Target, tryptophan synthase alpha chain from Chloroflexota: MNRIDAAFAARPAFMPYFPLGYPTPEISVDVIEALAKNGADLIEVGVPFSDPLADGPVIQRATQIALQNGMTVARALAAVRELRARGVTIPLVLMSYYNPLMAASRGLPRLALDAAHAGADGFIVPDLPPEEAAEFEAAINPLPQIRMLAPTTPAQRIHTITQNARGFLYLVSLTGVTGARHHLPEGLPDFVARVRAVQTRHGASLALCVGFGISTPEQARAVGQLADGVIVGSACVKTVGEAPDPARAAGAFARAFKAAIADLTGL

Starting nanobody: QLQLVESGGGLVQAGGSMRLSCAASGSILYDVMGWHRQAPGKQRELVAAIALSYPVYDDSVKGRFTISRDNTKNTVYLQMNSLKVEDTAVYYCARKGVHSRGGFDYWGQGTQVTVSS

Here is the predicted structure of the unmutated complex.
Amino acid sequence: MNRIDAAFAARPAFMPYFPLGYPTPEISVDVIEALAKNGADLIEVGVPFSDPLADGPVIQRATQIALQNGMTVARALAAVRELRARGVTIPLVLMSYYNPLMAASRGLPRLALDAAHAGADGFIVPDLPPEEAAEFEAAINPLPQIRMLAPTTPAQRIHTITQNARGFLYLVSLTGVTGARHHLPEGLPDFVARVRAVQTRHGASLALCVGFGISTPEQARAVGQLADGVIVGSACVKTVGEAPDPARAAGAFARAFKAAIADLTGL
Amino acid sequence: QLQLVESGGGLVQAGGSMRLSCAASGSILYDVMGWHRQAPGKQRELVAAIALSYPVYDDSVKGRFTISRDNTKNTVYLQMNSLKVEDTAVYYCARKGVHSRGGFDYWGQGTQVTVSS
Repeated sequence: MNRIDAAFAARPAFMPYFPLGYPTPEISVDVIEALAKNGADLIEVGVPFSDPLADGPVIQRATQIALQNGMTVARALAAVRELRARGVTIPLVLMSYYNPLMAASRGLPRLALDAAHAGADGFIVPDLPPEEAAEFEAAINPLPQIRMLAPTTPAQRIHTITQNARGFLYLVSLTGVTGARHHLPEGLPDFVARVRAVQTRHGASLALCVGFGISTPEQARAVGQLADGVIVGSACVKTVGEAPDPARAAGAFARAFKAAIADLTGL
Repeated sequence: QLQLVESGGGLVQAGGSMRLSCAASGSILYDVMGWHRQAPGKQRELVAAIALSYPVYDDSVKGRFTISRDNTKNTVYLQMNSLKVEDTAVYYCARKGVHSRGGFDYWGQGTQVTVSS
């Protein structure tokens, strides 16, 4: 019955990212609503943090603006609640760093309760690897922490990271390089294949979602031919957030990306 | 829709070799392709699988069997060396589609491999 599992009933999924509080708190909610209502299958909802080591320059700038606008974890949860009141029914997964979650919460049980009551479906915490996450994962149960894999992750570690994982697996690049010239980033098919081989050996089949090398609907389609989800981060933030009418741009963005992958279902 | 046709099975002496082939009717480039086997009275089990160039093997066949593919022919192979009587089974080619929610979703009809002492 969880929303994340339902979102992957039809694959590939279109999974945009957008930070709350950018360009303003009100506009960011309008944007996320428009993404959800125009074809997004799951949305990664950014909770701003001042030192985002894994983010590129577009997301870093948007995060800085969100902080200047007073965005906090508490206000982010209120925005999720507002999105549910507006009829957003797809998964909303909070992307945040560990320190802001801990600093802003009145303890992990309170954070977990507030996130579940707001209608959040899980967490992506890039700076909290699985071997350090036992307390956090226990506290947020039944909400999942989405686990992450990089191209450099060795096969034994892939198995360790995917063991008992829930939701989906987030395949990330190391910072710096995204290939865009021919529809697929260099090395992406090999990375996805490596994870799938390890999963297959161990009888696992959690959805594999790719969050790099995607800035156009054509690239999303190319990635969608080999992955279970296409995560669009900085391109979404730049195109939508810099538009004169961000909510209208969000609707058009989502329709274009969803249309590009819609006929891949059932391949 | 997608069809998988196995070939290459038959009777072989213990210690011998055999090569199975699986021809797919369409592109399998990004799919996981696998060989499963089912011995009489036993459950079907994964023998080997391959995604692009990355093979995985059941421990009972590691070092003896090699899975490979030819993407230009949409064909997957299982080279079986040092065959044992215990390898006697029906061998099935199977496909786990890119967007499959679970396991393998297309299966061949199977080919019998019999290893005699």

The site lay mainly on the target's helical stretch from P189 to R201, the loop residues A204 and S205, and a neighbouring patch formed by A9, R11, P12 and G224 to A227. The binder's CDR2 rested along the helix, supported by CDR1 and framework residues, while CDR3 reached across to the loop and the patch. Both chains are numbered sequentially, so nanobody positions follow no antibody numbering scheme. All structures and binding changes described here are computational predictions, not experimental observations.

Each trial edited the best design so far, called the reference, and was compared with it.

## Trial 1: H99->P

With H99->P in CDR3, predicted affinity fell sharply. The histidine had rested against target R11 and P12 and hydrogen-bonded to the backbone of G224 and A227. The variant could not be placed reliably. Proline cannot donate hydrogen bonds and also restricts the loop's backbone, and either could have mattered.

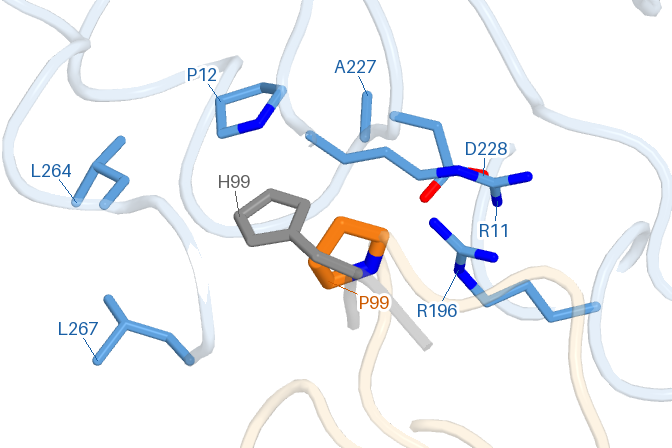
H99->P laid onto the reference pose, with the old side chain gray, the new one orange and target residues, including R11, P12 and A227, blue. Throughout, dashed lines are the polar contacts of just the one model drawn; the text counts only contacts that most of the models share.

## Trial 2: V56->F

V56->F in CDR2 caused a large fall in predicted affinity. Valine had sat against A197 and R201 on the target helix, and no dependable pose emerged with phenylalanine. The ring may have been too bulky for such a close approach.

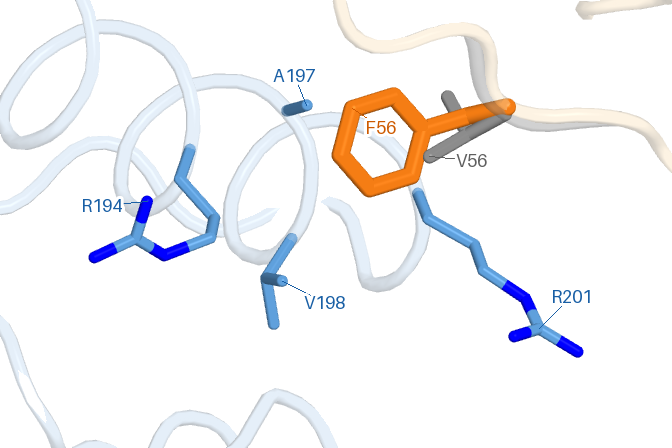
V56->F overlaid on the reference pose, beside target A197 and R201.

## Trial 3: Y54->R

Predicted affinity dropped steeply with Y54->R in CDR2. Tyrosine had covered target D190, A193 and R194, whereas the variant's placement was uncertain. Arginine could in principle pair with D190, but losing the ring and bringing positive charge near R194 may have cost more.

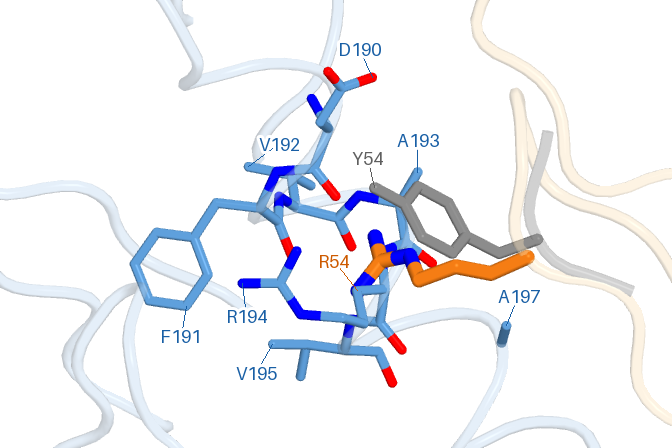
Y54->R superimposed on the reference pose, near target D190, A193 and R194.

## Trial 4: H99->F

H99->F lowered predicted affinity greatly, leaving no trustworthy pose. Phenylalanine kept a flat ring that might lie against target R11 and P12, but lacked the nitrogens for bonding to the backbone of G224 and A227. This suggested that a ring alone was insufficient.

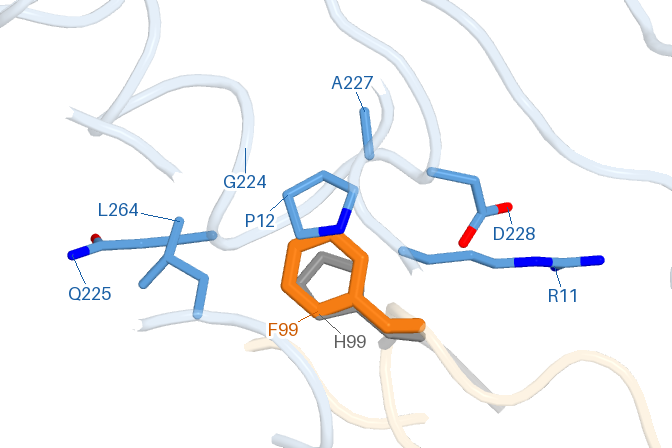
H99->F laid onto the reference pose, among target R11, P12, G224 and A227.

## Trial 5: S100->E

After S100->E in CDR3, predicted affinity fell. Serine had only grazed target R11. Glutamate might seem a natural partner for that arginine, but the variant had no reliable pose to show such a pair, and the contacts left the loss unexplained.

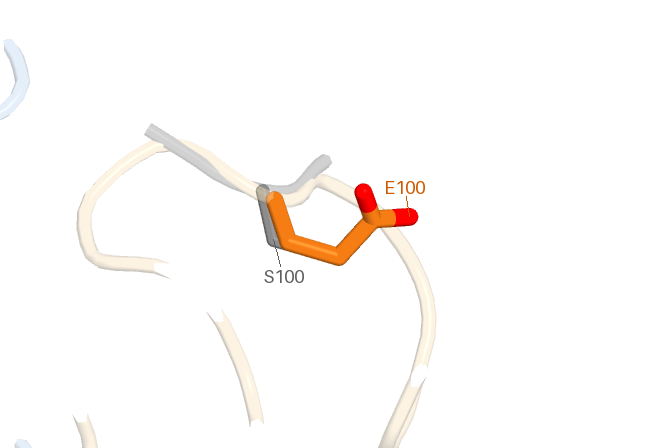
S100->E, with no target residue close enough to be drawn.

## Trial 6: H99->V

H99->V sent predicted affinity far below the reference. Its new contacts could not be assigned, but a valine side chain cannot reproduce histidine's hydrogen bonds to target G224 and A227. Together with proline and phenylalanine, it pointed to a need for a hydrogen-bond donor here.

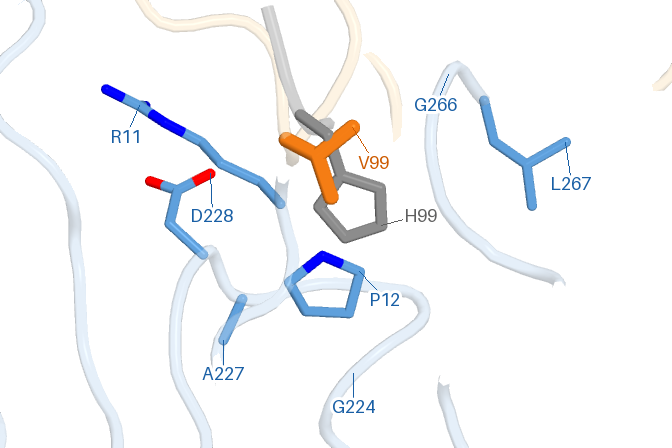
H99->V overlaid on the reference pose, near target R11, P12, G224 and A227.

## Trial 7: R101->W

A large fall in predicted affinity followed R101->W in CDR3. Arginine had lain against target A9 and R11, with its backbone hydrogen-bonded to S205. The variant found no convincing pose, perhaps because a broad, rigid indole could not follow the path of a flexible side chain.

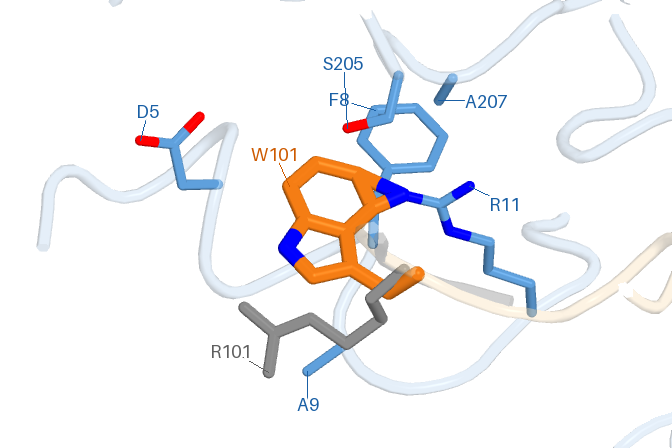
R101->W with target F8, A9, R11 and S205.

## Trial 8: L52->Y

L52->Y in CDR2 reduced predicted affinity. Leucine had touched target P189 and A193, while tyrosine's position remained uncertain. This small nonpolar surface probably suited an aliphatic side chain better than a longer ring with a polar tip.

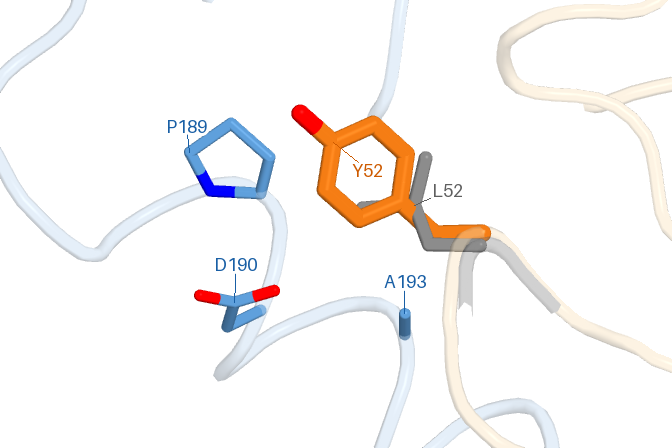
L52->Y beside target P189, D190 and A193.

## Trial 9: K96->R

With K96->R in CDR3, predicted affinity rose, and the variant replaced the starting design as the reference. Lysine had hydrogen-bonded to the backbone of target A204. Arginine instead lay against S205, close to the like charges of target R11 and R196. Its broad guanidinium group may have fitted the loop well enough to offset that repulsion.

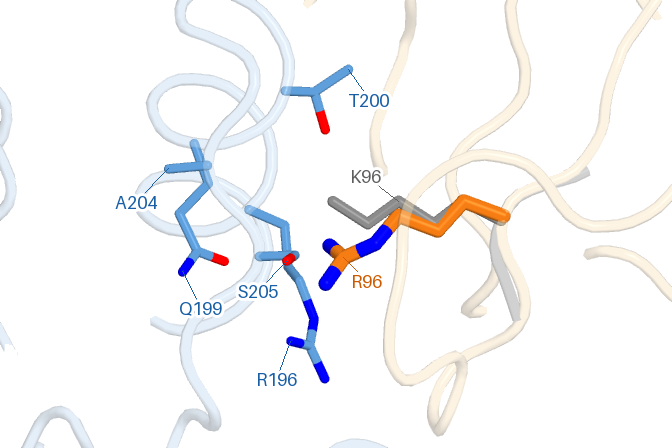
K96->R among target R196, T200, A204 and S205.

## Trial 10: V32->I

Predicted affinity fell with V32->I in CDR1. Isoleucine touched target R196 and T200 just as valine had, while elsewhere a hydrogen bond from the backbone of binder S100 to target R11 disappeared. The extra bulk may have nudged the binder, though the contacts did not establish a cause.

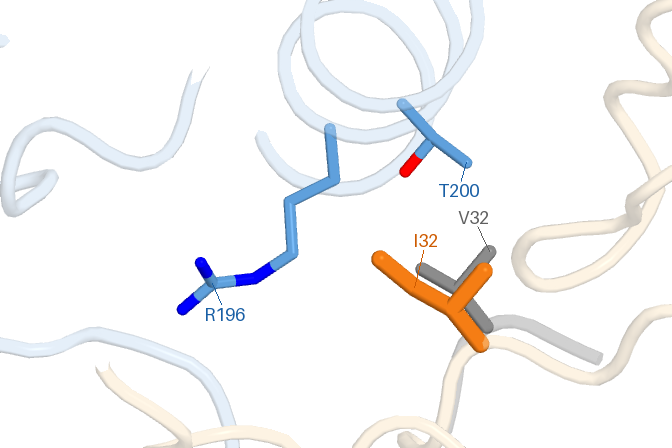
V32->I against target R196 and T200.

## Trial 11: G102->S

G102->S in CDR3 raised predicted affinity, making K96->R/G102->S the reference. Glycine had brushed target S205, but serine made no lasting target contact, and binder S100 lost its backbone bond to target R11 here too. The contacts therefore did not explain the gain. One possibility is that replacing flexible glycine steadied the loop.

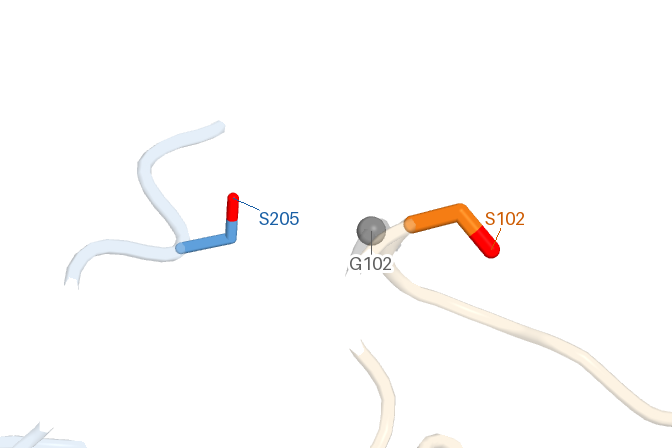
G102->S near target S205.

## Trial 12: I28->F

A rise in predicted affinity followed I28->F in CDR1, and the reference became I28->F/K96->R/G102->S. Neither side chain touched the target consistently. Any benefit was presumably indirect, perhaps through the shape or internal packing of CDR1.

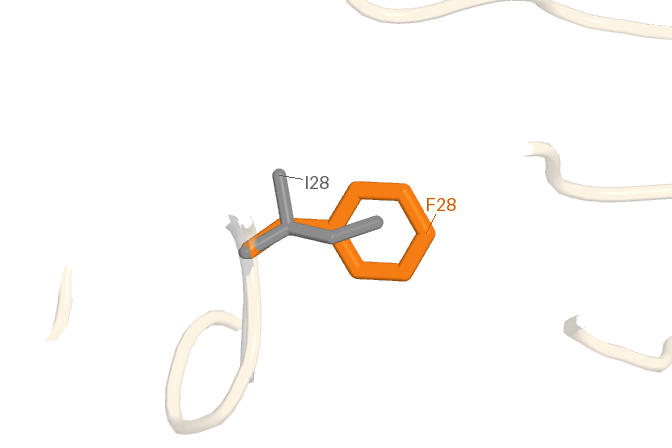
I28->F, with no target residue near enough to appear.

## Trial 13: V32->Y

V32->Y brought predicted affinity down sharply. Valine had contacted target T200 in the reference, and the variant could not be positioned with confidence. Since isoleucine had cost something and the larger tyrosine cost much more, space against the helix was probably limited.

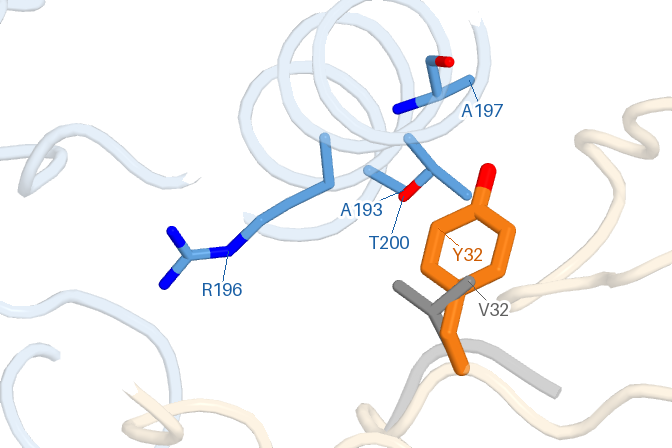
V32->Y with target A193, R196, A197 and T200.

## Trial 14: H99->R

Predicted affinity declined with H99->R. Arginine preserved the contacts with target R11 and P12 and the bonds to the backbone of G224 and A227, but touched L267 in place of D228. Elsewhere, binder V32 gained contact with target R196 and binder R101 bonded to the backbone of target A9, while binder V98 lost its backbone bond to R196.

The loss was milder than those of the nonpolar replacements on the starting design, consistent with a need for a donor. Fitting in the longer side chain may nevertheless have disturbed neighbouring V98.

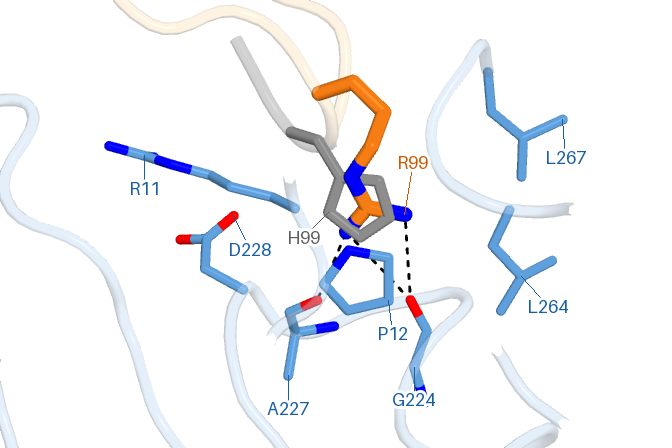
H99->R among target R11, P12, G224, A227, D228 and L267.

## Trial 15: D58->N

D58->N in CDR2 produced a steep fall in predicted affinity. Aspartate had made only marginal contact with target R201, and the variant lacked a credible pose. Removing a negative charge near that arginine may have contributed, but so faint a contact did not account for the size of the loss.

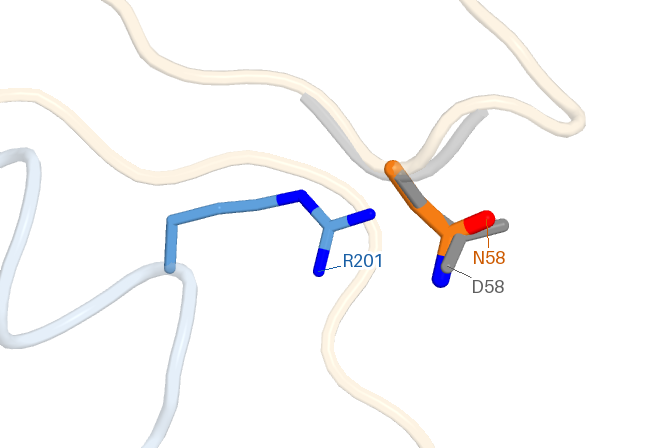
D58->N laid onto the reference pose, near target R201.

## Trial 16: R96->K

The reversion R96->K lowered predicted affinity. In this reference, arginine hydrogen-bonded to target T200 and the backbone of A204, despite sitting near positively charged R196. Lysine kept those bonds and also bonded to S205, while binder V32 gained contact with target R196. Arginine was thus preferred in both backgrounds, possibly for its shape, since the contacts alone did not explain the preference.

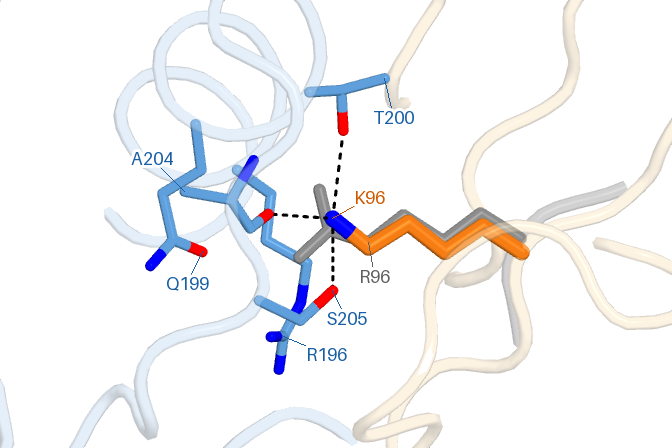
R96->K beside target R196, T200, A204 and S205.

## Trial 17: V98->N

With V98->N in CDR3, predicted affinity fell. The residue's backbone bond to target R196 survived, but valine's contact with L226 gave way to a hydrogen bond to the backbone of Q225. An amide must shed water to form such a bond, so the exchange may not have repaid the lost hydrophobic contact.

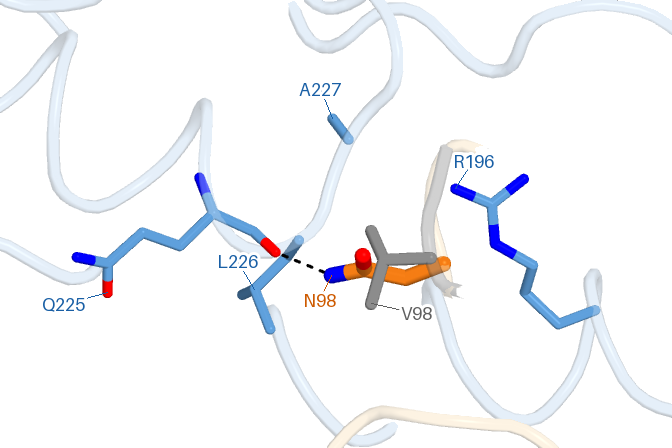
V98->N with target R196, Q225 and L226.

## The final design and what the target favored

The best design carried I28->F/K96->R/G102->S: QLQLVESGGGLVQAGGSMRLSCAASGSFLYDVMGWHRQAPGKQRELVAAIALSYPVYDDSVKGRFTISRDNTKNTVYLQMNSLKVEDTAVYYCARRGVHSRSGFDYWGQGTQVTVSS

Its predicted affinity was far above that of the start, and its interface was modelled with moderate confidence. Of the edited residues, only R96 contacted the target steadily.

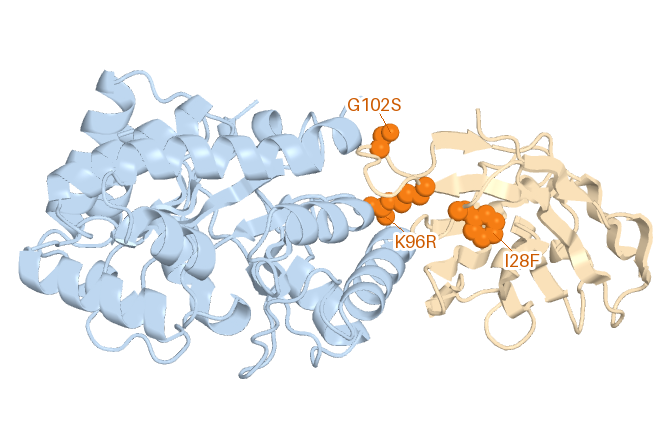
The final complex, with the target pale blue, the binder pale orange and the side chains changed by I28->F/K96->R/G102->S as orange spheres.

Along the target helix, the predictions favored modestly sized nonpolar binder residues: V32 on T200, L52 on P189 and A193, and V56 on A197 and R201. They also favored aromatic Y54 across target D190, A193 and R194, and acidic D58 near R201. Binder D59 formed a salt bridge with R201, L46 and F104 touched T200, and Y30 touched L226, but these positions went untested.

In CDR3, the predictions favored R96 beside target T200 and A204, hydrophobic V98 against L226, and flexible R101 along A9 and R11. Binder position 99 called for a side chain able to donate hydrogen bonds to the backbone of target G224 and A227, with histidine the best of those tried. Binder F28 and S102 were preferred even without steady target contact.

The changes to avoid, by these predictions, were larger side chains at binder positions 32, 52 and 56, arginine at 54, a nonpolar residue at 99, asparagine at 58 or 98, glutamate at 100 and tryptophan at 101.